# Nanobody mutations against a hemipteran RGS domain-containing protein

An arginine at the very end of the target chain is the most distinctive residue of this site, because the starting nanobody holds it through its framework as well as CDR3. The target is an RGS domain-containing protein from Hemiptera. All structures here are computed, and each outcome reflects a prediction, not a measurement of binding.

Target sequence: MSCIPCVVEGDGCSIPLEDFDRWTDNLHHVIESRDGRRYFREFLTSRFLEESAAALEFWERAELMLRTPHQGHSKGHGRTASVQSMRLHKEAKDLVEMAEDKMNFDLAQMRCLYEAIQSGREDKIRTTFQEAMQSACELLNDDYQLFRQHLLRQRRLLHEKR

Starting nanobody: QVQLQESGGGLVQPGGSLRLSCAASGSISSFNPMGWYRQVPGKERELVATIIFGDLKLFADSARGRFTISRGNAKNTVYLQMNNLKPEDTAVYYCWSEDIAAGYPETWGQGTQVTVSS

Co-folded model of the target and the binder:
């Protein structure tokens, strides 16, 4: 995926107004954008919103884990498939620990995550983590509104006479 | 209280360039907005350029494509490089910042005069 959102002007990129508009439109536009997630994380960190920063990290790591296929592109049930399966299970366990320690998933979501890892079944882990990614987005909604209002404030300042 | 000090203003011919500098007297988080306003006598101040979140740059339409803004890495300094200057760019330029964590209190510099005239 090539990134061409910047106008070429040396080292510092200017963010096109199109990305700015997309990011103030809804959370999904922020999360699906690499730059959007970077700026949102920096906002969360600068405001000490640590639970939301963890939720964003959870989303990113789960998305990467689920995007990396292990069955369709491995050499069947060989040793390569076993290594990728072990890496998926380790990442899933690490993510559940992060969710337990740093995030505010409800009890039902945490129970589903524990049951998925304890099952050892990759299909259950993948399905459960897809659902957990949606829950992570829900945890981000309130702090996204703060980020959105900050961006809109900066845009208003560009048009406001003072 | 942090104070902002501008420098680099002056007289320049149309089409020329100037670089404004702004130094903060104390530590400003690199994520806090810093930028430049300008004011023509008898008119209200207007934001020209700002950096937020460390490197996200926003420009007024009048500055886009002609001005660039940057922030010093280890210093609480912001720079405005103004190229292809026009007579309508004549104004007092003010350095400005605000503090996100404190609920957006603003800090203003004293201003530096930029005059674009043949």
């Amino acid at each position: 995926m090539s990134c061409i959102p910047c106008v070429v002007e040396g080292d510092g990129c200017s963010i096109p107004l199109e990305d700015f508009d997309r990011w103030t439109d809804n959370l999904h536009h922020v999360i699906e954008s690499r730059d959007g997630r970077r700026y949102f994380r920096e906002f969360l960190t600068s405001r000490f919103l640590e639970e939301s920063a963890a939720a964003l990290e959870f989303w990113e790591r789960a998305e990467l884990m689920l995007r990396t296929p292990h069955q369709g592109h491995s050499k069947g049930h060989g040793r390569t498939a076993s290594v990728q399966s072990m890496r998926l299970h380790k990442e899933a366990k690490d993510l559940v620990e992060m969710a337990e320690d740093k995030m505010n998933f409800d009890l039902a979501q945490m129970r589903c995550l524990y049951e998925a890892i304890q099952s050892g079944r990759e299909d259950k882990i993948r399905t459960t983590f897809q659902e957990a990614m949606q829950s992570a987005c829900e945890l981000l909604n309130d702090d996204y509104q703060l980020f959105r209002q900050h961006l809109l404030r900066q845009r208003r300042l560009l048009h406001e006479k003072r | 209280q942090v104070q902002l000090q501008e420098s680099g203003g002056g007289l320049v011919q149309p089409g020329g360039s100037l670089r404004l500098s702004c130094a903060a007297s104390g530590s400003i988080s690199s994520f806090n907005p810093m930028g430049w306003y300008r004011q023509v006598p008898g008119k209200e101040r207007e934001l020209v350029a700002t950096i937020i979140f460390g490197d996200l740059k926003l420009f007024a339409d009048s500055a886009r494509g002609r001005f660039t803004i940057s922030r010093g890495n280890a210093k609480n300094t912001v720079y405005l490089q103004m190229n292809n200057l026009k007579p309508e760019d004549t104004a007092v330029y003010y350095c400005w910042s605000e503090d996100i964590a404190a609920g957006y209190p603003e800090t203003w510099g004293q201003g530096t005069q930029v005059t674009v005239s043949s």

Numbering runs sequentially along each chain, with no antibody scheme. The target's terminal Arg162 meets binder Tyr37, Glu44, Arg45 and Glu106. The rest of the site includes helical stretches around target Phe43 and His150, and a loop from Glu9 to Ile15. Each mutant is built on the best design so far and compared with it.

## Asp55→Thr

Asp55→Thr in CDR2 ranks better and is carried forward. The aspartate forms a salt bridge with target Arg38 and a hydrogen bond to Tyr39, but sits close to the like charge of Glu42. Threonine gives up those bonds to rest against Glu42 and hydrogen-bond to it. Turning a repulsion into a neutral polar contact probably outweighs the lost salt bridge. Binder Thr50 also gains a hydrogen bond to target Gln154.

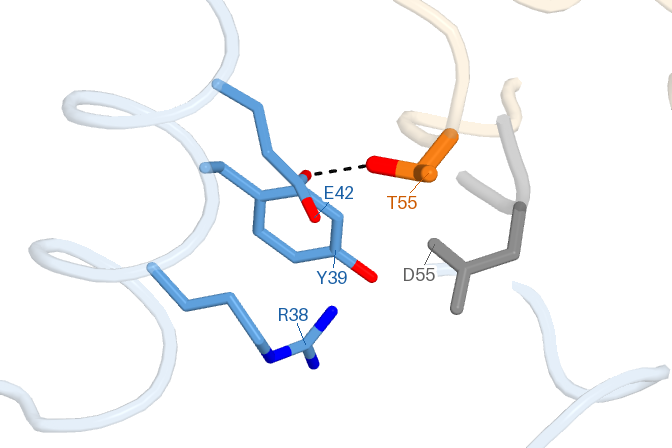
Asp55→Thr, with the old side chain in gray, the new one in orange, and target Arg38, Tyr39 and Glu42 in blue. Here and below, any dashes link polar atoms that lie close in one sampled model; the text counts only contacts that most of the models share.

## Leu56→Trp and Leu58→Met

Together, Leu56→Trp and Leu58→Met rank far lower. These CDR2 leucines cover a largely hydrophobic surface of the target, Leu56 at Ile15, Tyr39 and Leu151, and Leu58 at Phe20, Gln154 and Leu158. The mutant cannot be placed reliably, so its contacts are unknown. The bulky indole may not fit, but either mutation could be responsible.

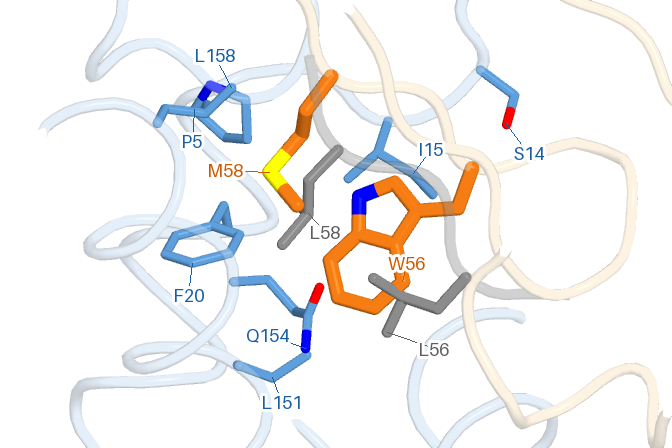
Leu56→Trp and Leu58→Met near target Ile15, Phe20, Leu151, Gln154 and Leu158.

## Lys57→Thr

With Lys57→Thr in CDR2, predicted binding is much weaker. In the best design so far, the lysine forms a salt bridge with Asp11 in the target's loop. Threonine hydrogen-bonds to the backbone of Cys13 instead, and binder Arg64 loses contact with target Leu17. In this setting the new bond seems a poor exchange for the charge pair.

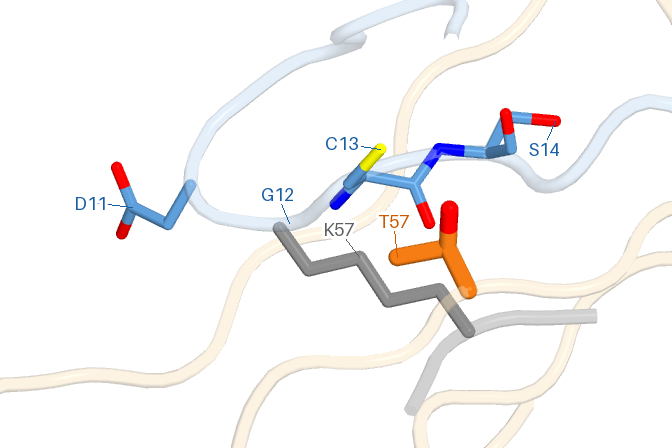
Lys57→Thr beside target Asp11, Gly12, Cys13 and Ser14.

## Ser30→Glu

Ser30→Glu in CDR1 is expected to hurt considerably. The serine only grazes target Ser46, and the glutamate finds no lasting partner. Its neighbour, binder Phe31, shifts toward target Glu42 and away from Phe43, Arg47 and His150. The cost may therefore be indirect, arising from the displaced ring next door.

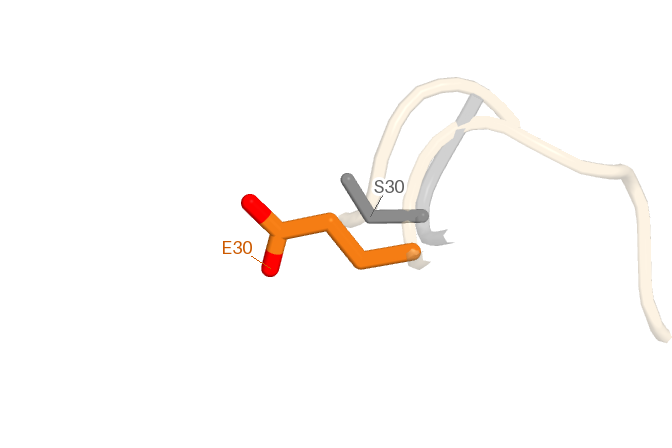
Ser30→Glu, with the old binder laid onto the new pose and no target residue near enough to draw.

## Phe31→Tyr

Predicted binding is stronger with Phe31→Tyr, and this mutant becomes the best design so far. The CDR1 phenylalanine lies against target Phe43, Ser46, Arg47 and His150. Tyrosine keeps that footprint and adds hydrogen bonds to Arg47 and His150. A ring with a polar tip plausibly suits a patch that mixes aromatic and polar groups.

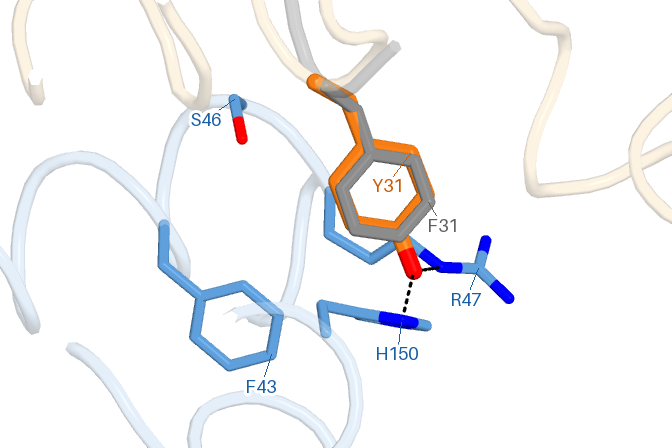
Phe31→Tyr among target Phe43, Ser46, Arg47 and His150.

## Phe53→Tyr and Phe59→Tyr

The pair Phe53→Tyr and Phe59→Tyr, both in CDR2, ranks worse. Phe53 nestles among target Phe43, Phe147 and His150. Tyrosine keeps these contacts, reaches Tyr39 and Glu42, and hydrogen-bonds to His150. Meanwhile binder Tyr31 loses its own bond to that histidine, along with its packing against Phe43 and Arg47. At position 59, contact with target Ser14 gives way to a faint brush with Leu158. Competition between Tyr53 and Tyr31 is a possible cause, though neither mutation is isolated.

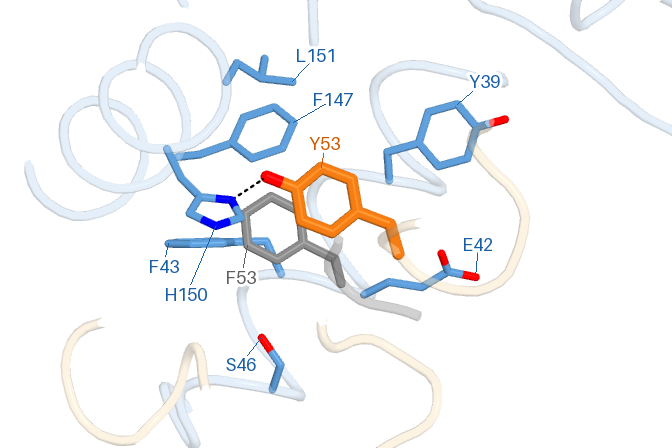
Phe53→Tyr with target Tyr39, Glu42, Phe43, Phe147 and His150.

## Phe53→His

Phe53→His ranks far worse. The phenylalanine's contacts with target Phe43, Phe147 and His150 are replaced by a binding mode too uncertain to interpret. Histidine is smaller and more polar, so the result suggests that this aromatic cluster prefers a nonpolar ring, a reading also compatible with the Tyr53 mutant.

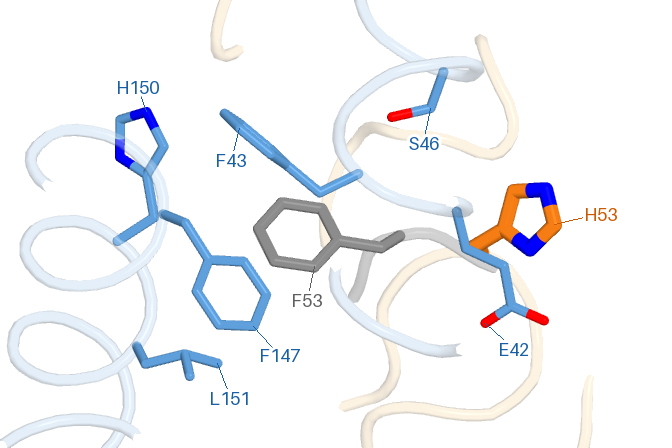
Phe53→His laid onto the earlier design's pose, near target Phe43, Phe147, His150 and Leu151.

## Lys57→Thr and Ala101→Asp

Combining Lys57→Thr with Ala101→Asp ranks higher, and both mutations are kept. In CDR3, the alanine has no consistent target contact, whereas aspartate forms a salt bridge with target Arg47. Thr57 sits against target Gly12 and again bonds to the Cys13 backbone. Binder Arg64 gains hydrogen bonds to target Ser14 and the Ile15 backbone, while binder Leu58 leaves target Leu158.

Lys57→Thr alone ranked far lower earlier, but the background has changed. With Tyr31 present, the modelled lysine merely skims the loop and has no salt bridge to lose. The gain could come from Asp101, from the rearranged loop contacts, or from both.

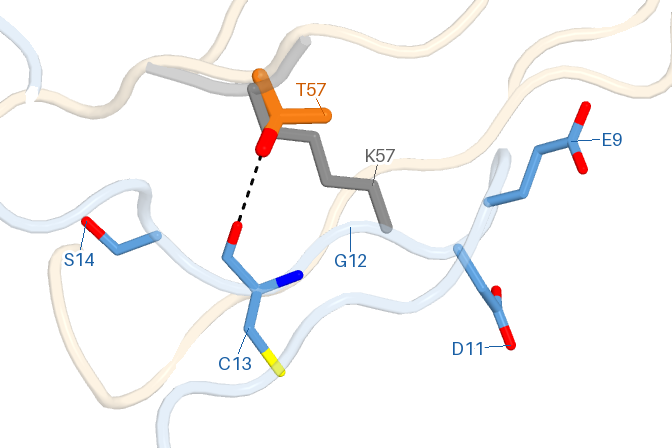
Lys57→Thr beside target Glu9, Asp11, Gly12, Cys13 and Ser14.

## Gly54→Tyr

Gly54→Tyr in CDR2 is expected to hurt. The glycine makes no persistent contact, while tyrosine lies against target Glu42, Thr45 and Ser46 and bonds to Glu42 through its own backbone. These added contacts do not explain the lower rank. One possibility is that the loop needs backbone angles that glycine adopts most easily.

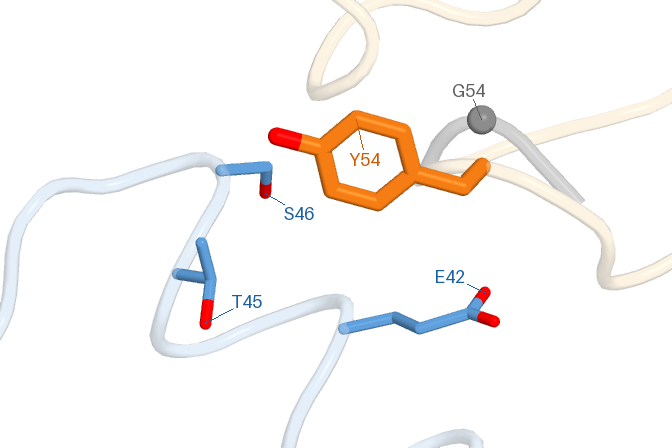
Gly54→Tyr next to target Glu42, Thr45 and Ser46.

## Thr55→Tyr

Thr55→Tyr makes predicted binding much weaker. Threonine touches target Glu9 and Glu42 and hydrogen-bonds to the latter. Tyrosine lies against Tyr39 and Glu42 and bonds instead to the backbones of Cys13 and Tyr39. Elsewhere, binder Tyr31 loses its packing against target His150, binder Leu56 leaves target Leu151, and binder Phe59 leaves target Ser14. Accommodating the large ring appears to unseat other parts of the interface.

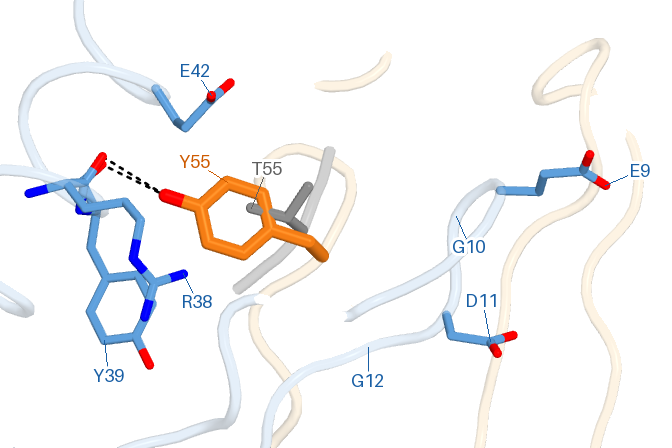
Thr55→Tyr near target Glu9, Gly12, Arg38, Tyr39 and Glu42.

## Leu58→Pro

The Leu58→Pro mutant ranks far lower. The leucine rests against target Phe20, and with proline the prediction settles on no dependable arrangement. Proline shortens the side chain, removes a backbone hydrogen-bond donor and constrains the chain, so it may distort CDR2 as well as losing a hydrophobic contact.

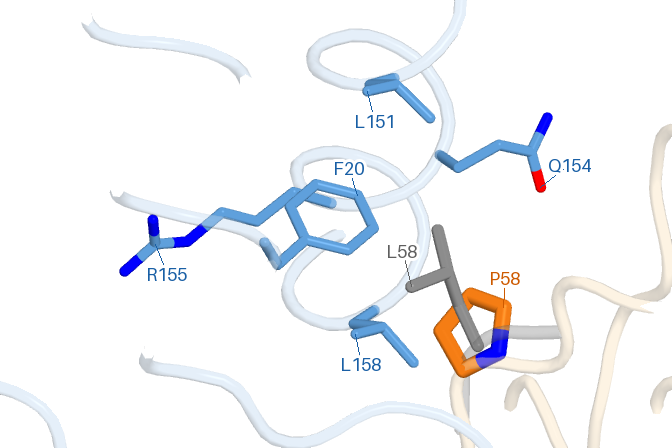
Leu58→Pro with target Phe20, Leu151, Gln154, Arg155 and Leu158.

## Tyr31→Arg

Tyr31→Arg ranks about the same and is not adopted. Arginine keeps contact with target Phe43 and Ser46, but trades the tyrosine's bonds to Arg47 and His150 for one to the Phe43 backbone. Target Glu42 loses binder Thr55 and gains binder Ser30 and Phe53. The exchanges seem to balance, suggesting that a long side chain able to donate hydrogen bonds can stand in for the ring.

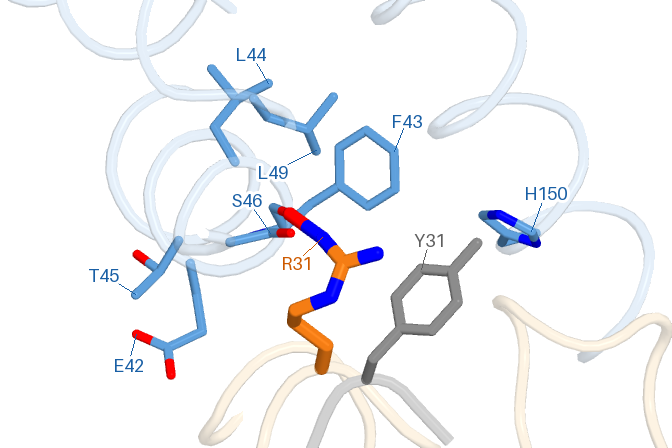
Tyr31→Arg near target Glu42, Phe43, Ser46 and His150.

## Gly54→Ser and Thr55→Ser

Predicted binding is far weaker with Gly54→Ser and Thr55→Ser together. Ser54 hydrogen-bonds to target Arg38 where glycine had no partner, and Ser55 bonds to Tyr39 in place of the threonine's contacts with Glu9 and Glu42. Binder Tyr31 loses its side-chain bonds to target Arg47 and His150, though its backbone now bonds to the histidine. Losing either the glycine's flexibility or the threonine's methyl group could lie behind this.

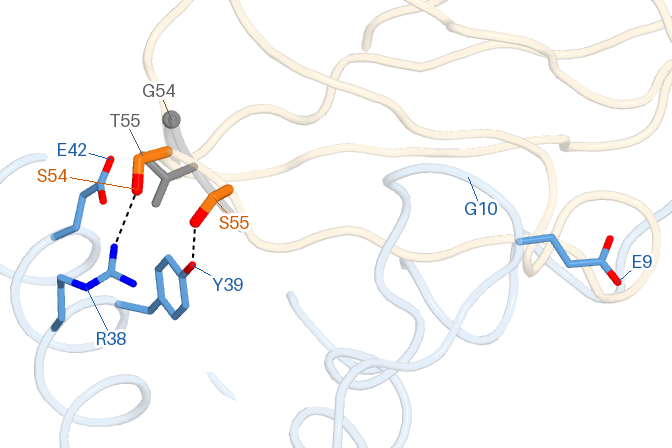
Gly54→Ser and Thr55→Ser beside target Glu9, Arg38, Tyr39 and Glu42.

## Tyr31→Val and Tyr104→Leu

Tyr31→Val with Tyr104→Leu ranks much worse. Valine still touches target Phe43, Ser46 and Arg47, but no longer reaches His150 and has no side-chain group for hydrogen bonding. In CDR3, Tyr104 lies against target Arg153, whereas leucine holds no regular contact. Both replacements are smaller and nonpolar, and their shares of the loss cannot be separated.

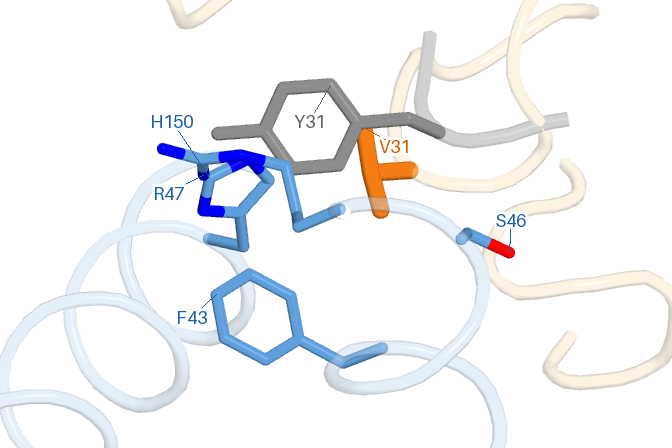
Tyr31→Val among target Phe43, Ser46, Arg47 and His150.

## Thr57→Leu

Thr57→Leu is expected to hurt substantially. Leucine spreads across target Gly12, Cys13 and Ser14, but the threonine's hydrogen bond to the Cys13 backbone is gone. Binder Thr50 also loses target Gln154. Lysine and threonine each make a polar contact with this loop in some setting, so nonpolar bulk is probably a poor match for it.

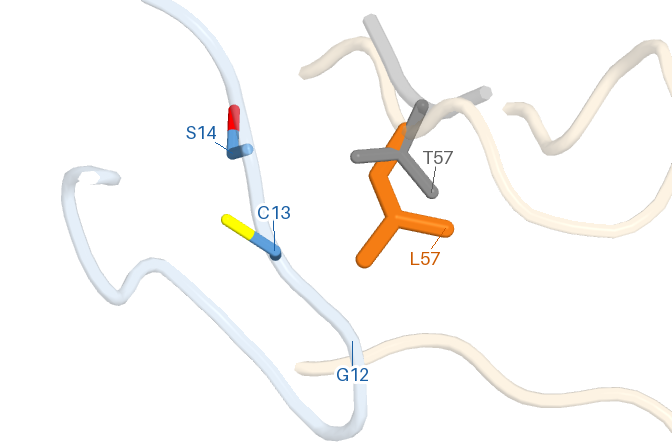
Thr57→Leu against target Gly12, Cys13 and Ser14.

## Tyr31→Phe and Thr55→Tyr

The mutant carrying Tyr31→Phe and Thr55→Tyr ranks far lower. The binder shifts on the target. Phe31 keeps target Ser46 and Arg47 but leaves Phe43, and a backbone bond to His150 replaces the tyrosine's hydrogen bonds. Tyr55 lies against target Tyr39 and bonds to Glu42, while binder Leu56 and Phe59 again lose target Leu151 and Ser14. The result agrees with the single mutants, which favor tyrosine over phenylalanine at 31 and threonine over tyrosine at 55.

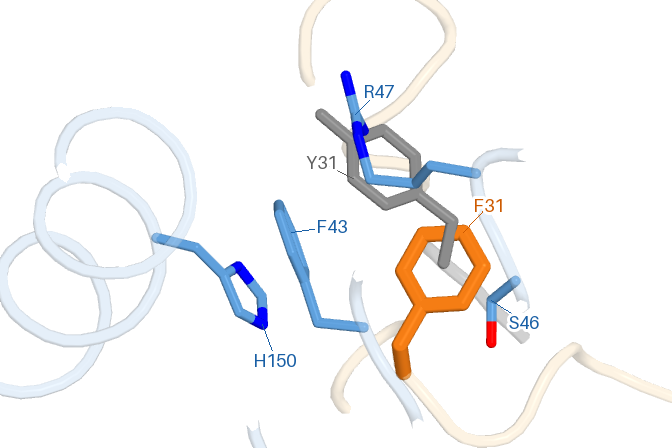
Tyr31→Phe with target Phe43, Ser46, Arg47 and His150.

## The resulting design

The best design overall carries Phe31→Tyr, Asp55→Thr, Lys57→Thr and Ala101→Asp. It ranks far better than the starting nanobody, and its interface is predicted with confidence.

Final nanobody: QVQLQESGGGLVQPGGSLRLSCAASGSISSYNPMGWYRQVPGKERELVATIIFGTLTLFADSARGRFTISRGNAKNTVYLQMNNLKPEDTAVYYCWSEDIDAGYPETWGQGTQVTVSS

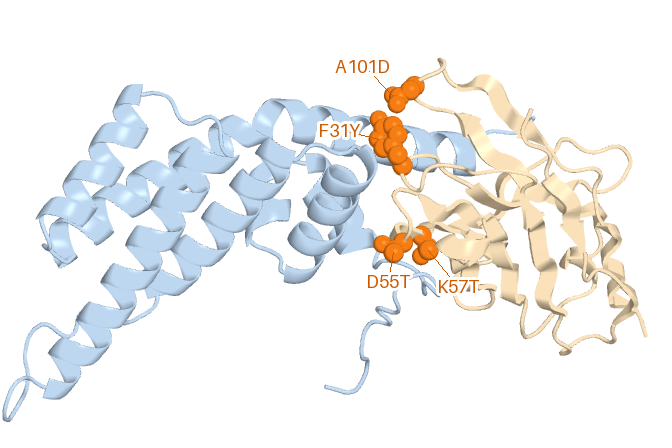
The whole final complex, with the target in pale blue, the binder in pale orange and the side chains that differ from the start as orange spheres.

## What this target wants from a binder

The predictions favor an interface built on CDR2 and position 31. Binder Phe53 supplies a nonpolar ring to target Phe43, Phe147 and His150, while Leu56 and Leu58 cover the hydrophobic surface around target Ile15, Phe20 and Leu151. Position 31 does best with a large side chain that can both pack and hydrogen-bond: tyrosine, with arginine about level. Position 55 favors a compact, neutral threonine beside target Glu42, and position 54 is best left as glycine.

Thr57, bonded to the target's loop backbone, and Asp101, paired with target Arg47, are favored as a combination in the Tyr31 background. The framework's hold on target Arg162 and the salt bridges from binder Glu98 and Glu106 to target Arg153 and Arg162 appear in both starting and final designs, but no mutation tests them.

The predictions argue against an acid at 30 or 55, tyrosine at 54 or 55, histidine at 53, leucine at 57, proline at 58, and giving up a salt bridge that Lys57 is actually making. New contacts alone are a poor guide here, since several mutants gain them while dislodging Tyr31 or the rest of CDR2, and rank lower.